A tyrosine on a helix of the bacterial transcription antitermination protein NusB lies amid the site addressed here by a 93-residue minibinder. Every structure is predicted and every binding outcome inferred from those models, with nothing measured.

Target sequence: MSNNRSKARAAALQGLYQWQLTGQDVDTIDVGFIFQGTRGIDQAYFQELLQGVPQQQQALDECLGPFLDRPINEVDPVECTILRIGAFELLFRSDIPYRVVLNEAIELAKRFGAEHGHRYVNGILDKVARKVRAIEFQAQASRRRLQTQR

Starting binder: EKEKVLSIFENVTDDKEDLIERHEKLEKIAVKHLGKEDAKRVRKYVERLRKHATPARALLILNVLRDQVNVPNKKLSYEEKVAKAFRILIKNQ

This is the structural model for those sequences.
């Protein structure tokens, strides 16, 4: 039993954080540093995130922008990276349930982010999910009400 | 000089005290190549890491420093590359 995809997100965060800070081409990031001491990473998903987030940056930032309280380049760089990964999954990986996307983003923010950054990340991605996953979000809310009616 | 800088990145652990000590060694190197204002900001940045960073955040940032030091640059010494990497970090505060 393995959380290989969660490890792929953490590895992608490290590579994308470097990309975001330095502007270097993601193809030049030494993935060996990222994998040091880590086993069982879903490498295909890691590459999908590492390549896909920069390729889709404009779409991701347009998706996040309406819900931010400041320009995205003024958000803490780690939290900005987490938001972009989460937005990518919400927009382009509809096979991943939105609650999984949010939970994974929150765990990354707790682990790598600034103090209380996970609250900020959760607030933004919840609003994104309500917009881009509306049908799935409404079905989840109805299921909770039915569970609590007894 | 090269080996002295690069050895700071060897045998890295996930222990916060170990990670912060490496940041502090790199800080001492960087401030020798920075103006007064940037040196003050770097010292404050590293002190905030000691006070508030998780081990994972400290390691994440250390990996950025390692990557930037390993970028080839014929115009900069390894110590100057450490200082340049810290300038990148403090600009995003």
């Amino acid at each position: 039993m393995s959380n290989n995809r969660s490890k792929a997100r953490a590895a992608a965060l490290q590579g994308l954080y470097q990309w975001q800070l330095t502007g270097q081409d993601v193809d030049t990031i030494d993935v060996g540093f990222i994998f040091q001491g880590t086993r069982g990473i879903d490498q295909a998903y890691f590459q999908e995130l590492l390549q896909g987030v920069p390729q889709q940056q404009q779409a991701l930032d347009e998706c996040l922008g309406p819900f931010l309280d400041r320009p995205i380049n003024e958000v803490d760089p780690v939290e900005c990276t987490i938001l972009r990964i989460g937005a990518f999954e919400l927009l382009f990986r509809s096979d991943i349930p939105y609650r999984v996307v949010l939970n994974e983003a929150i765990e990354l923010a707790k682990r790598f982010g600034a103090e209380h950054g996970h609250r900020y990340v959760n607030g933004i991605l919840d609003k994104v999910a309500r917009k881009v996953r509306a049908i799935e979000f409404q079905a989840q809310a109805s299921r909770r009400r039915l569970q609590t009616q007894r | 000089e090269k080996e002295k800088v690069l050895s700071i990145f060897e045998n890295v652990t996930d222990d916060k005290e170990d990670l912060i000590e490496r940041h502090e060694k790199l800080e001492k190197i960087a401030v020798k190549h920075l103006g007064k204002e940037d040196a003050k900001r770097v010292r404050k940045y590293v002190e905030r890491l000691r006070k508030h960073a998780t081990p994972a955040r400290a390691l994440l940032i250390l990996n950025v420093l390692r990557d930037q030091v390993n970028v080839p640059n014929k115009k900069l010494s390894y110590e100057e590359k450490v200082a340049k990497a810290f300038r990148i970090l403090i600009k995003n505060q």

That tyrosine, Tyr17, meets Leu60, Ile61 and Val64 on the binder's fourth helix, while the binder's fifth helix rests against target Leu21. Each round edits the best design so far, called the reference, and is compared with it.

Round 1 applies p.Val71Gln to a binder loop residue with no steady target contact. Predicted affinity increases, and the edit enters the reference. Gln71 brushes target Gln24 and Thr28, so a longer, polar side chain may suit this polar edge, though the contacts are faint.

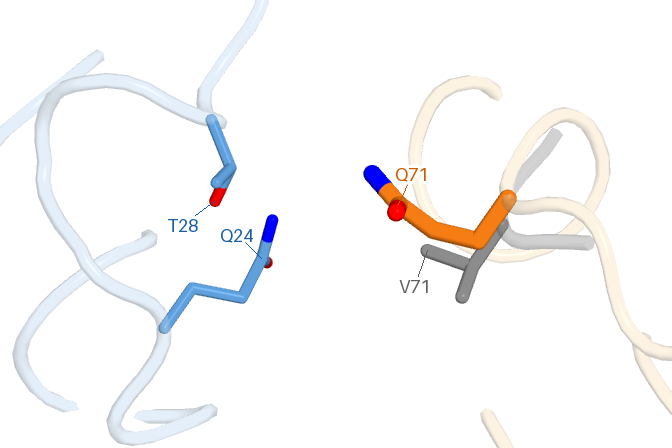
The p.Val71Gln edit, with the old side chain in gray, the new one in orange and target Gln24 and Thr28 in blue. Only one of the repeated predictions is pictured each time, with dashes for its possible hydrogen bonds; the text counts only contacts that most of the models share.

Round 2 makes p.Leu60Phe in the fourth helix, where leucine lies against target Gln14, Tyr17, Val78 and Phe112 and has a backbone hydrogen bond to Gln14. The variant is predicted to bind far worse. The ring reaches target Leu13 but gives up Val78, and binder Arg57 loses its salt bridge to target Asp76. In this reference, the extra bulk may displace neighbouring contacts.

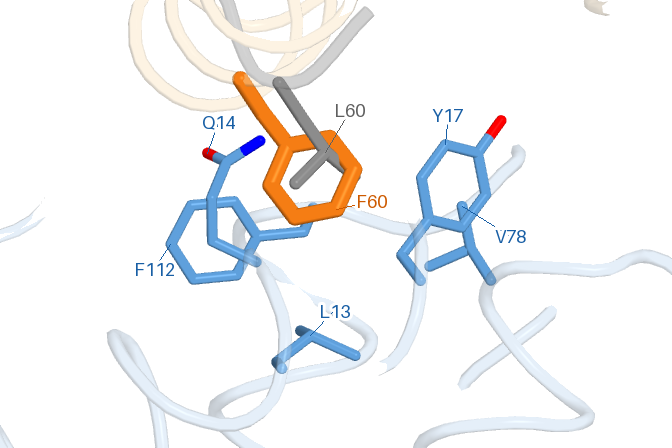
The p.Leu60Phe edit among target Leu13, Gln14, Tyr17, Val78 and Phe112.

In round 3, p.Arg57Glu replaces the fourth-helix arginine that pairs with target Asp76, hydrogen-bonds to the Phe112 backbone and lies along Phe112 and Gly113. Predicted affinity is much lower. Glutamate only grazes target Val78 and Phe112, and binder Leu60 loses its hold on both. Putting a negative charge near Asp76 probably turns attraction into repulsion.

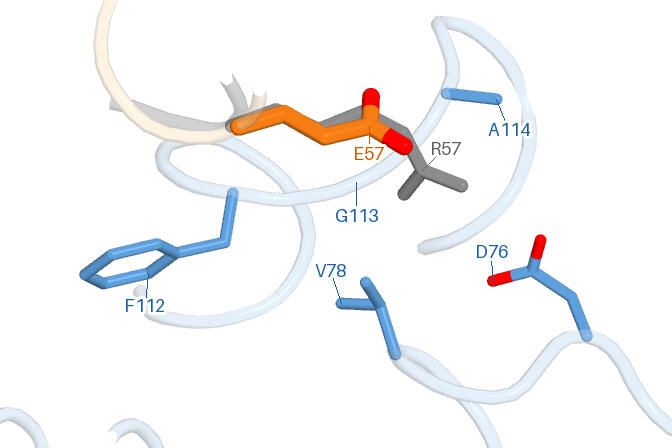
The p.Arg57Glu edit with target Asp76, Val78, Phe112 and Gly113.

Round 4 tries p.Asn11Gly at a binder loop position that makes no lasting contact with NusB. Predicted affinity is essentially unchanged, and the edit is not kept. Glycine makes no lasting contact either, which probably explains the indifference.

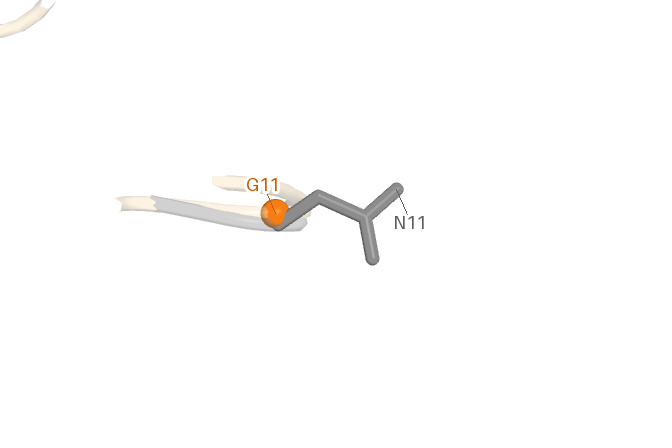
The p.Asn11Gly edit, with no target residue near enough to draw.

Round 5 brings p.Asn92His to the fifth helix, where asparagine touches target Leu21. The variant is predicted to bind about as well, so Asn92 stays. Histidine keeps that contact and adds a hydrogen bond to the Leu21 backbone, which may do little more than replace a bond to water.

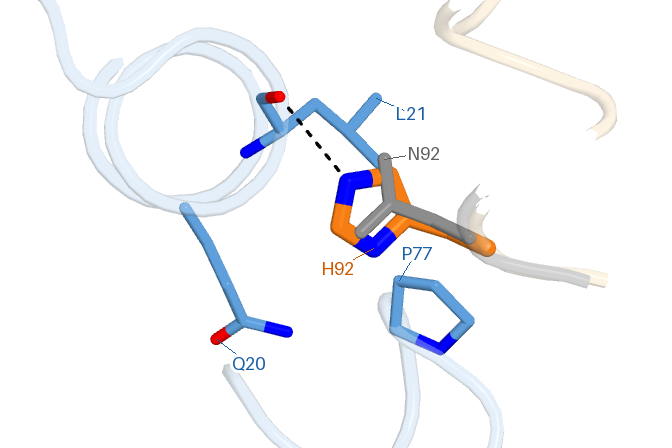
The p.Asn92His edit beside target Gln20, Leu21 and Pro77.

Round 6 combines p.Leu60Val/p.Asp67Asn/p.Ile88Lys. Leu60 sits among target Gln14, Tyr17, Val78 and Phe112; Asp67, further along the fourth helix, hydrogen-bonds to target Gln18 and Gln24; and fifth-helix Ile88 touches target Leu21 and Thr22. The set is predicted to diminish binding greatly. Val60 misses Val78, Asn67 touches Gln18 without either hydrogen bond, and Lys88 only skims its partners. Binder Asn63 and Gln68 also lose hydrogen bonds. Thinner hydrophobic packing and lost polar contacts may both contribute, but no single edit can be blamed.

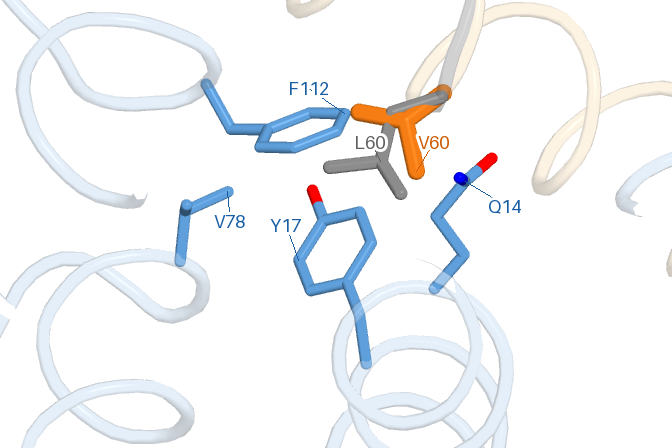
The p.Leu60Val edit with target Gln14, Tyr17, Val78 and Phe112.

In round 7, p.Val64Ile adds a methyl group to a fourth-helix residue nestled against target Tyr17, Gln18 and Leu21. The result is a far poorer predicted binder. Isoleucine retains Tyr17 and Gln18 but loses Leu21, while binder Leu60 loses target Val78 and its backbone bond to Gln14. Perhaps this larger beta-branched shape fits awkwardly and shifts the helix.

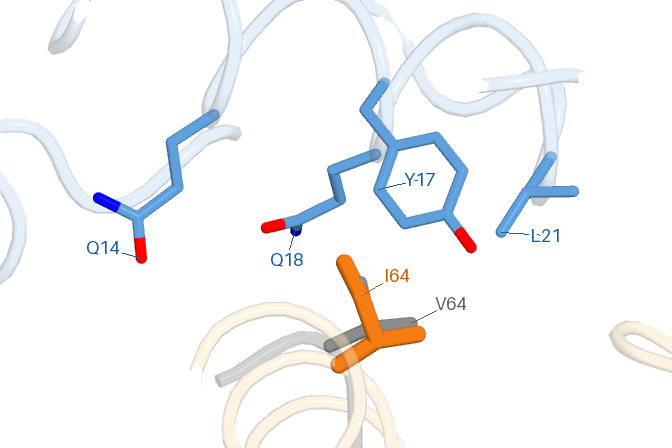
The p.Val64Ile edit beside target Gln14, Tyr17, Gln18 and Leu21.

Round 8 pairs p.Arg57Tyr/p.Leu89Tyr. Arg57 engages target Asp76, Phe112 and Gly113, whereas fifth-helix Leu89 only brushes target Tyr17 and Leu21. Predicted affinity decreases sharply, leaving the round 1 design as the reference. Tyr57 rests on target Val78 without the arginine's polar bonds, and Tyr89 hydrogen-bonds to Tyr17 and touches Leu21. Losing the arginine is the likelier cause, given round 3, although these edits are not separated.

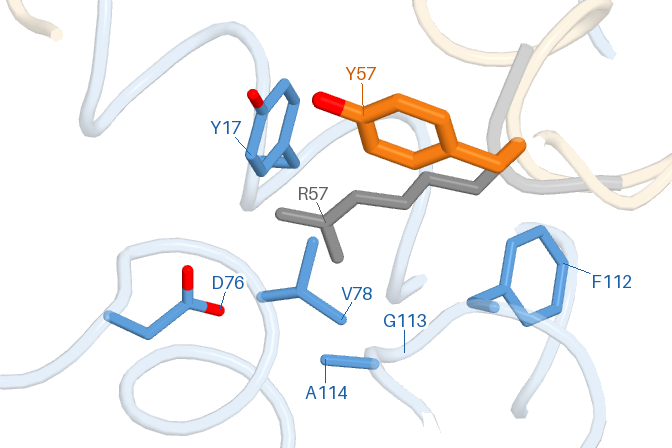
The p.Arg57Tyr edit with target Tyr17, Asp76, Val78 and Phe112.

Round 9 introduces p.Ala56Gly/p.Val64Phe, both in the fourth helix. Ala56 contacts target Arg111 and Phe112, and Val64 contacts target Tyr17, Gln18 and Leu21. The pair is predicted to boost binding, and both edits are carried forward. Gly56 scarcely reaches its former partners, while Phe64 keeps all of valine's and adds target Thr22. Binder Arg57 gains target Ala114, and binder Leu60 trades packing against Gln14 and Val78 for Leu13. Wider coverage by the ring, a resettled helix or both could account for the gain.

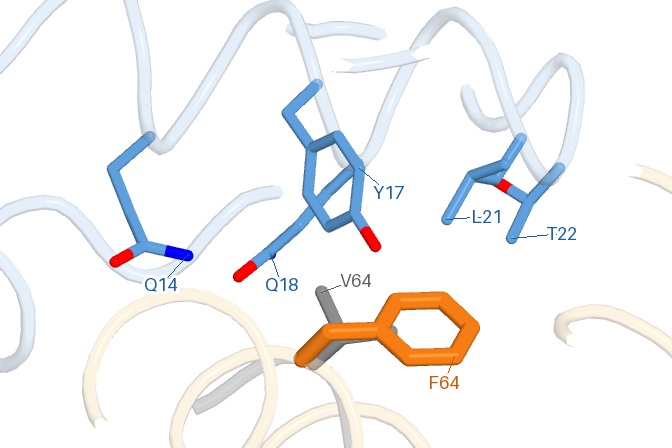
The p.Val64Phe edit among target Tyr17, Gln18, Leu21 and Thr22.

Round 10 tests p.His52Arg/p.Phe64Leu/p.Ile88Val. His52, in the third helix, grazes target Glu115; Phe64 spans target Tyr17, Gln18, Leu21 and Thr22; and Ile88 touches Leu21. Predicted affinity holds about level, and the reference stands. Arg52 forms a salt bridge with Glu115, Leu64 keeps all but Thr22, and Val88 still meets Leu21. The new charge pair may offset reduced packing, or each edit may matter little.

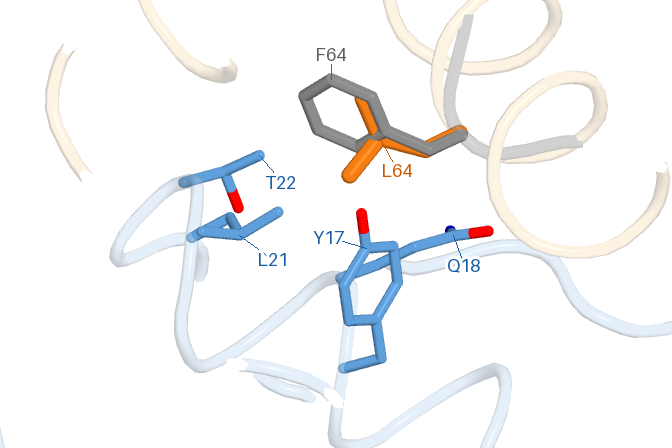
The p.Phe64Leu edit with target Tyr17, Gln18, Leu21 and Thr22.

In round 11, p.Asp67Ala removes a carboxylate from a residue that touches and hydrogen-bonds to target Gln18. The variant is a comparable predicted binder and is not adopted. Alanine instead meets target Phe33, and binder Leu60 loses its backbone bond to Gln14. A small nonpolar contact may compensate for the polar ones lost.

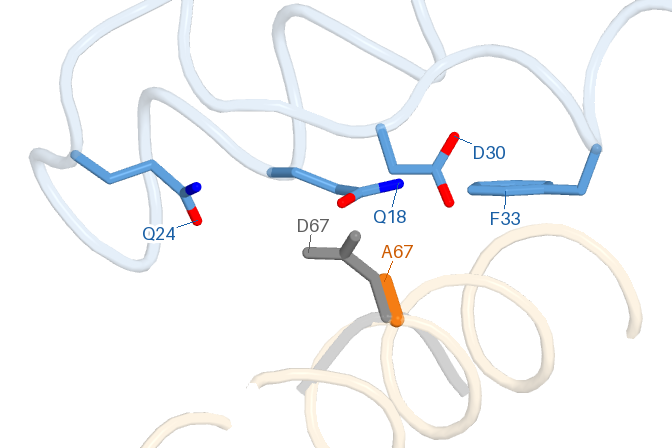
The p.Asp67Ala edit near target Gln18, Gln24, Asp30 and Phe33.

Round 12 applies p.Val42Ala/p.Asp67Ala, changing a third-helix valine with no steady target contact along with the same Gln18-bonded aspartate. Predicted affinity hardly moves, and neither edit is kept. Ala42 stays off the interface, and this time Ala67 only skims target Gln18. The aspartate's hydrogen bond again appears dispensable.

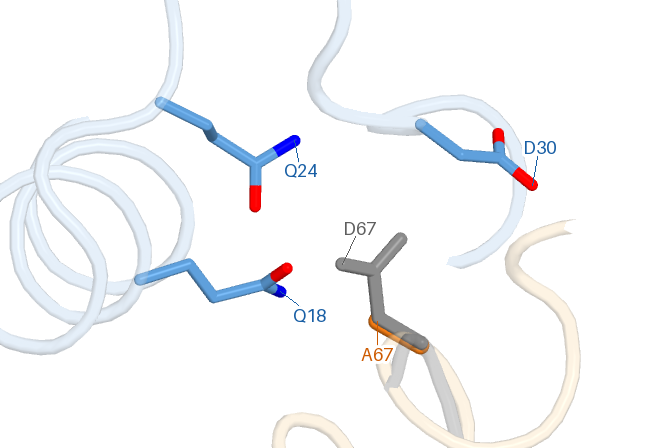
The p.Asp67Ala edit near target Gln18, Gln24 and Asp30.

Round 13 makes p.Leu60Gln, where leucine now contacts target Leu13, Tyr17 and Phe112 and has its backbone bond to Gln14. Predicted affinity is far lower. Glutamine preserves all but the Leu13 contact, yet binder Arg57 loses its bond to the target Phe112 backbone and its contacts with Gly113 and Ala114. Burying a polar amide in this largely hydrophobic patch is probably costly.

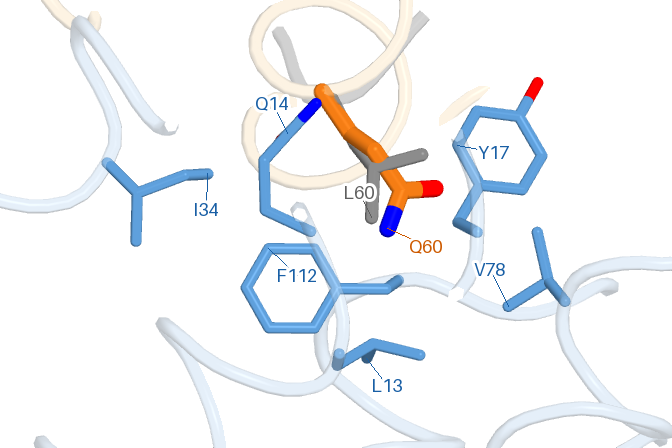
The p.Leu60Gln edit among target Leu13, Gln14, Tyr17 and Phe112.

Round 14 combines p.Glu27Leu/p.Leu60Phe/p.Asp67Ala. Glu27, in the second helix, has no steady target contact; Leu60 engages target Leu13, Gln14, Tyr17 and Phe112; and Asp67 bonds to target Gln18. This variant is predicted to bind better and becomes the reference. Leu27 remains off the interface, Phe60 covers leucine's partners plus target Val78, and Ala67 touches Gln18 and Phe33. Binder Arg57 gains a backbone-to-backbone bond with target Arg111 and binder Gln71 bonds to target Gln24, while binder Asn63 loses its bond to Gln14. The contrast with round 2 suggests that Phe60 depends on its surroundings, which now include Gly56, Phe64 and Ala67, but no edit can be credited alone.

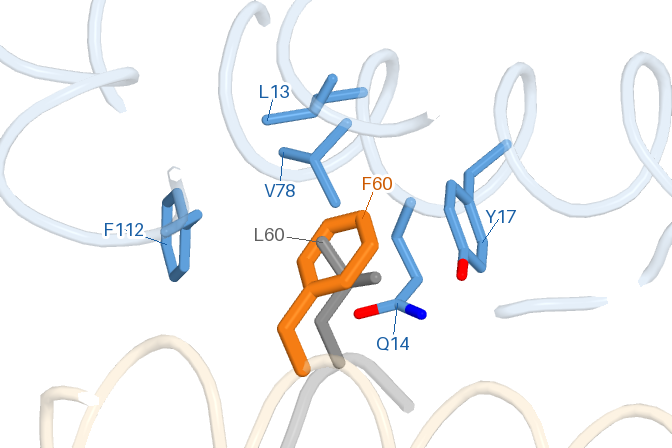
The p.Leu60Phe edit with target Leu13, Gln14, Tyr17, Val78 and Phe112.

In round 15, p.Ala67Gly removes the methyl group lying against target Gln18 and Phe33. Predicted affinity is much the same, so Ala67 remains. Glycine only brushes those residues, and binder Gln68 loses its hydrogen bond to target Gln24, suggesting that these contacts contribute little.

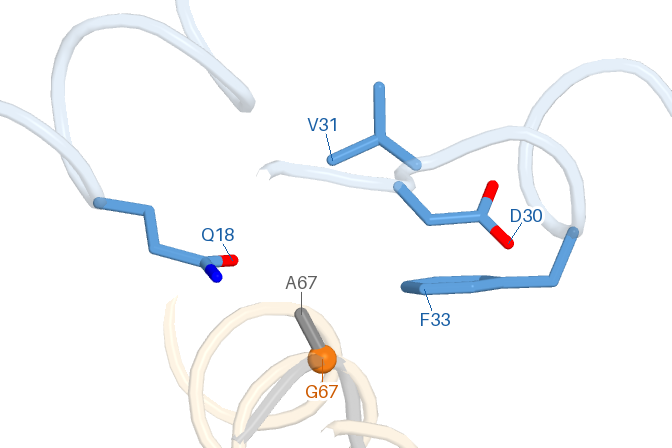
The p.Ala67Gly edit near target Gln18, Asp30, Val31 and Phe33.

The best design overall comes from round 14. It carries p.Glu27Leu/p.Ala56Gly/p.Leu60Phe/p.Val64Phe/p.Asp67Ala/p.Val71Gln, has a confidently modelled interface and is predicted to bind far better than the start.

Final binder: EKEKVLSIFENVTDDKEDLIERHEKLLKIAVKHLGKEDAKRVRKYVERLRKHATPGRALFILNFLRAQVNQPNKKLSYEEKVAKAFRILIKNQ

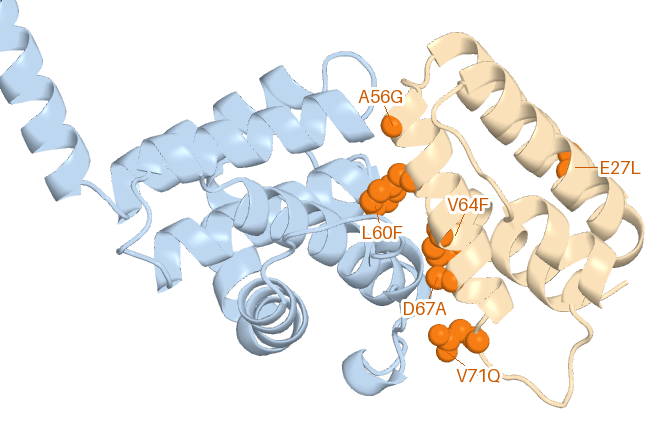
The whole final complex, with the target in pale blue, the binder in pale orange and side chains that differ from the start as orange spheres.

Against NusB, the predictions favor an interface carried by binder positions 57, 60 and 64, along one face of a helix. At 57 they favor arginine, which pairs with target Asp76 and bonds to the backbone around Phe112. At 60 they favor a large hydrophobic side chain between target Tyr17 and Phe112: leucine, or phenylalanine when accompanied by the other final edits. At 64 they favor a hydrophobic residue that reaches target Leu21 as well as Tyr17, such as phenylalanine alongside Gly56, with leucine comparable in one combination.

Toward the edge, the models prefer glutamine to valine at binder position 71, near target Gln24 and Thr28, and accept aspartate, alanine or glycine at 67. They argue against glutamate at 57, glutamine at 60 and isoleucine at 64. Tyrosine at 57, valine at 60 and lysine at 88 are also suspect, though each appears only in combination. An added peripheral hydrogen bond or salt bridge need not raise predicted affinity, whereas every large predicted loss comes with disturbed contacts at binder position 57 or 60.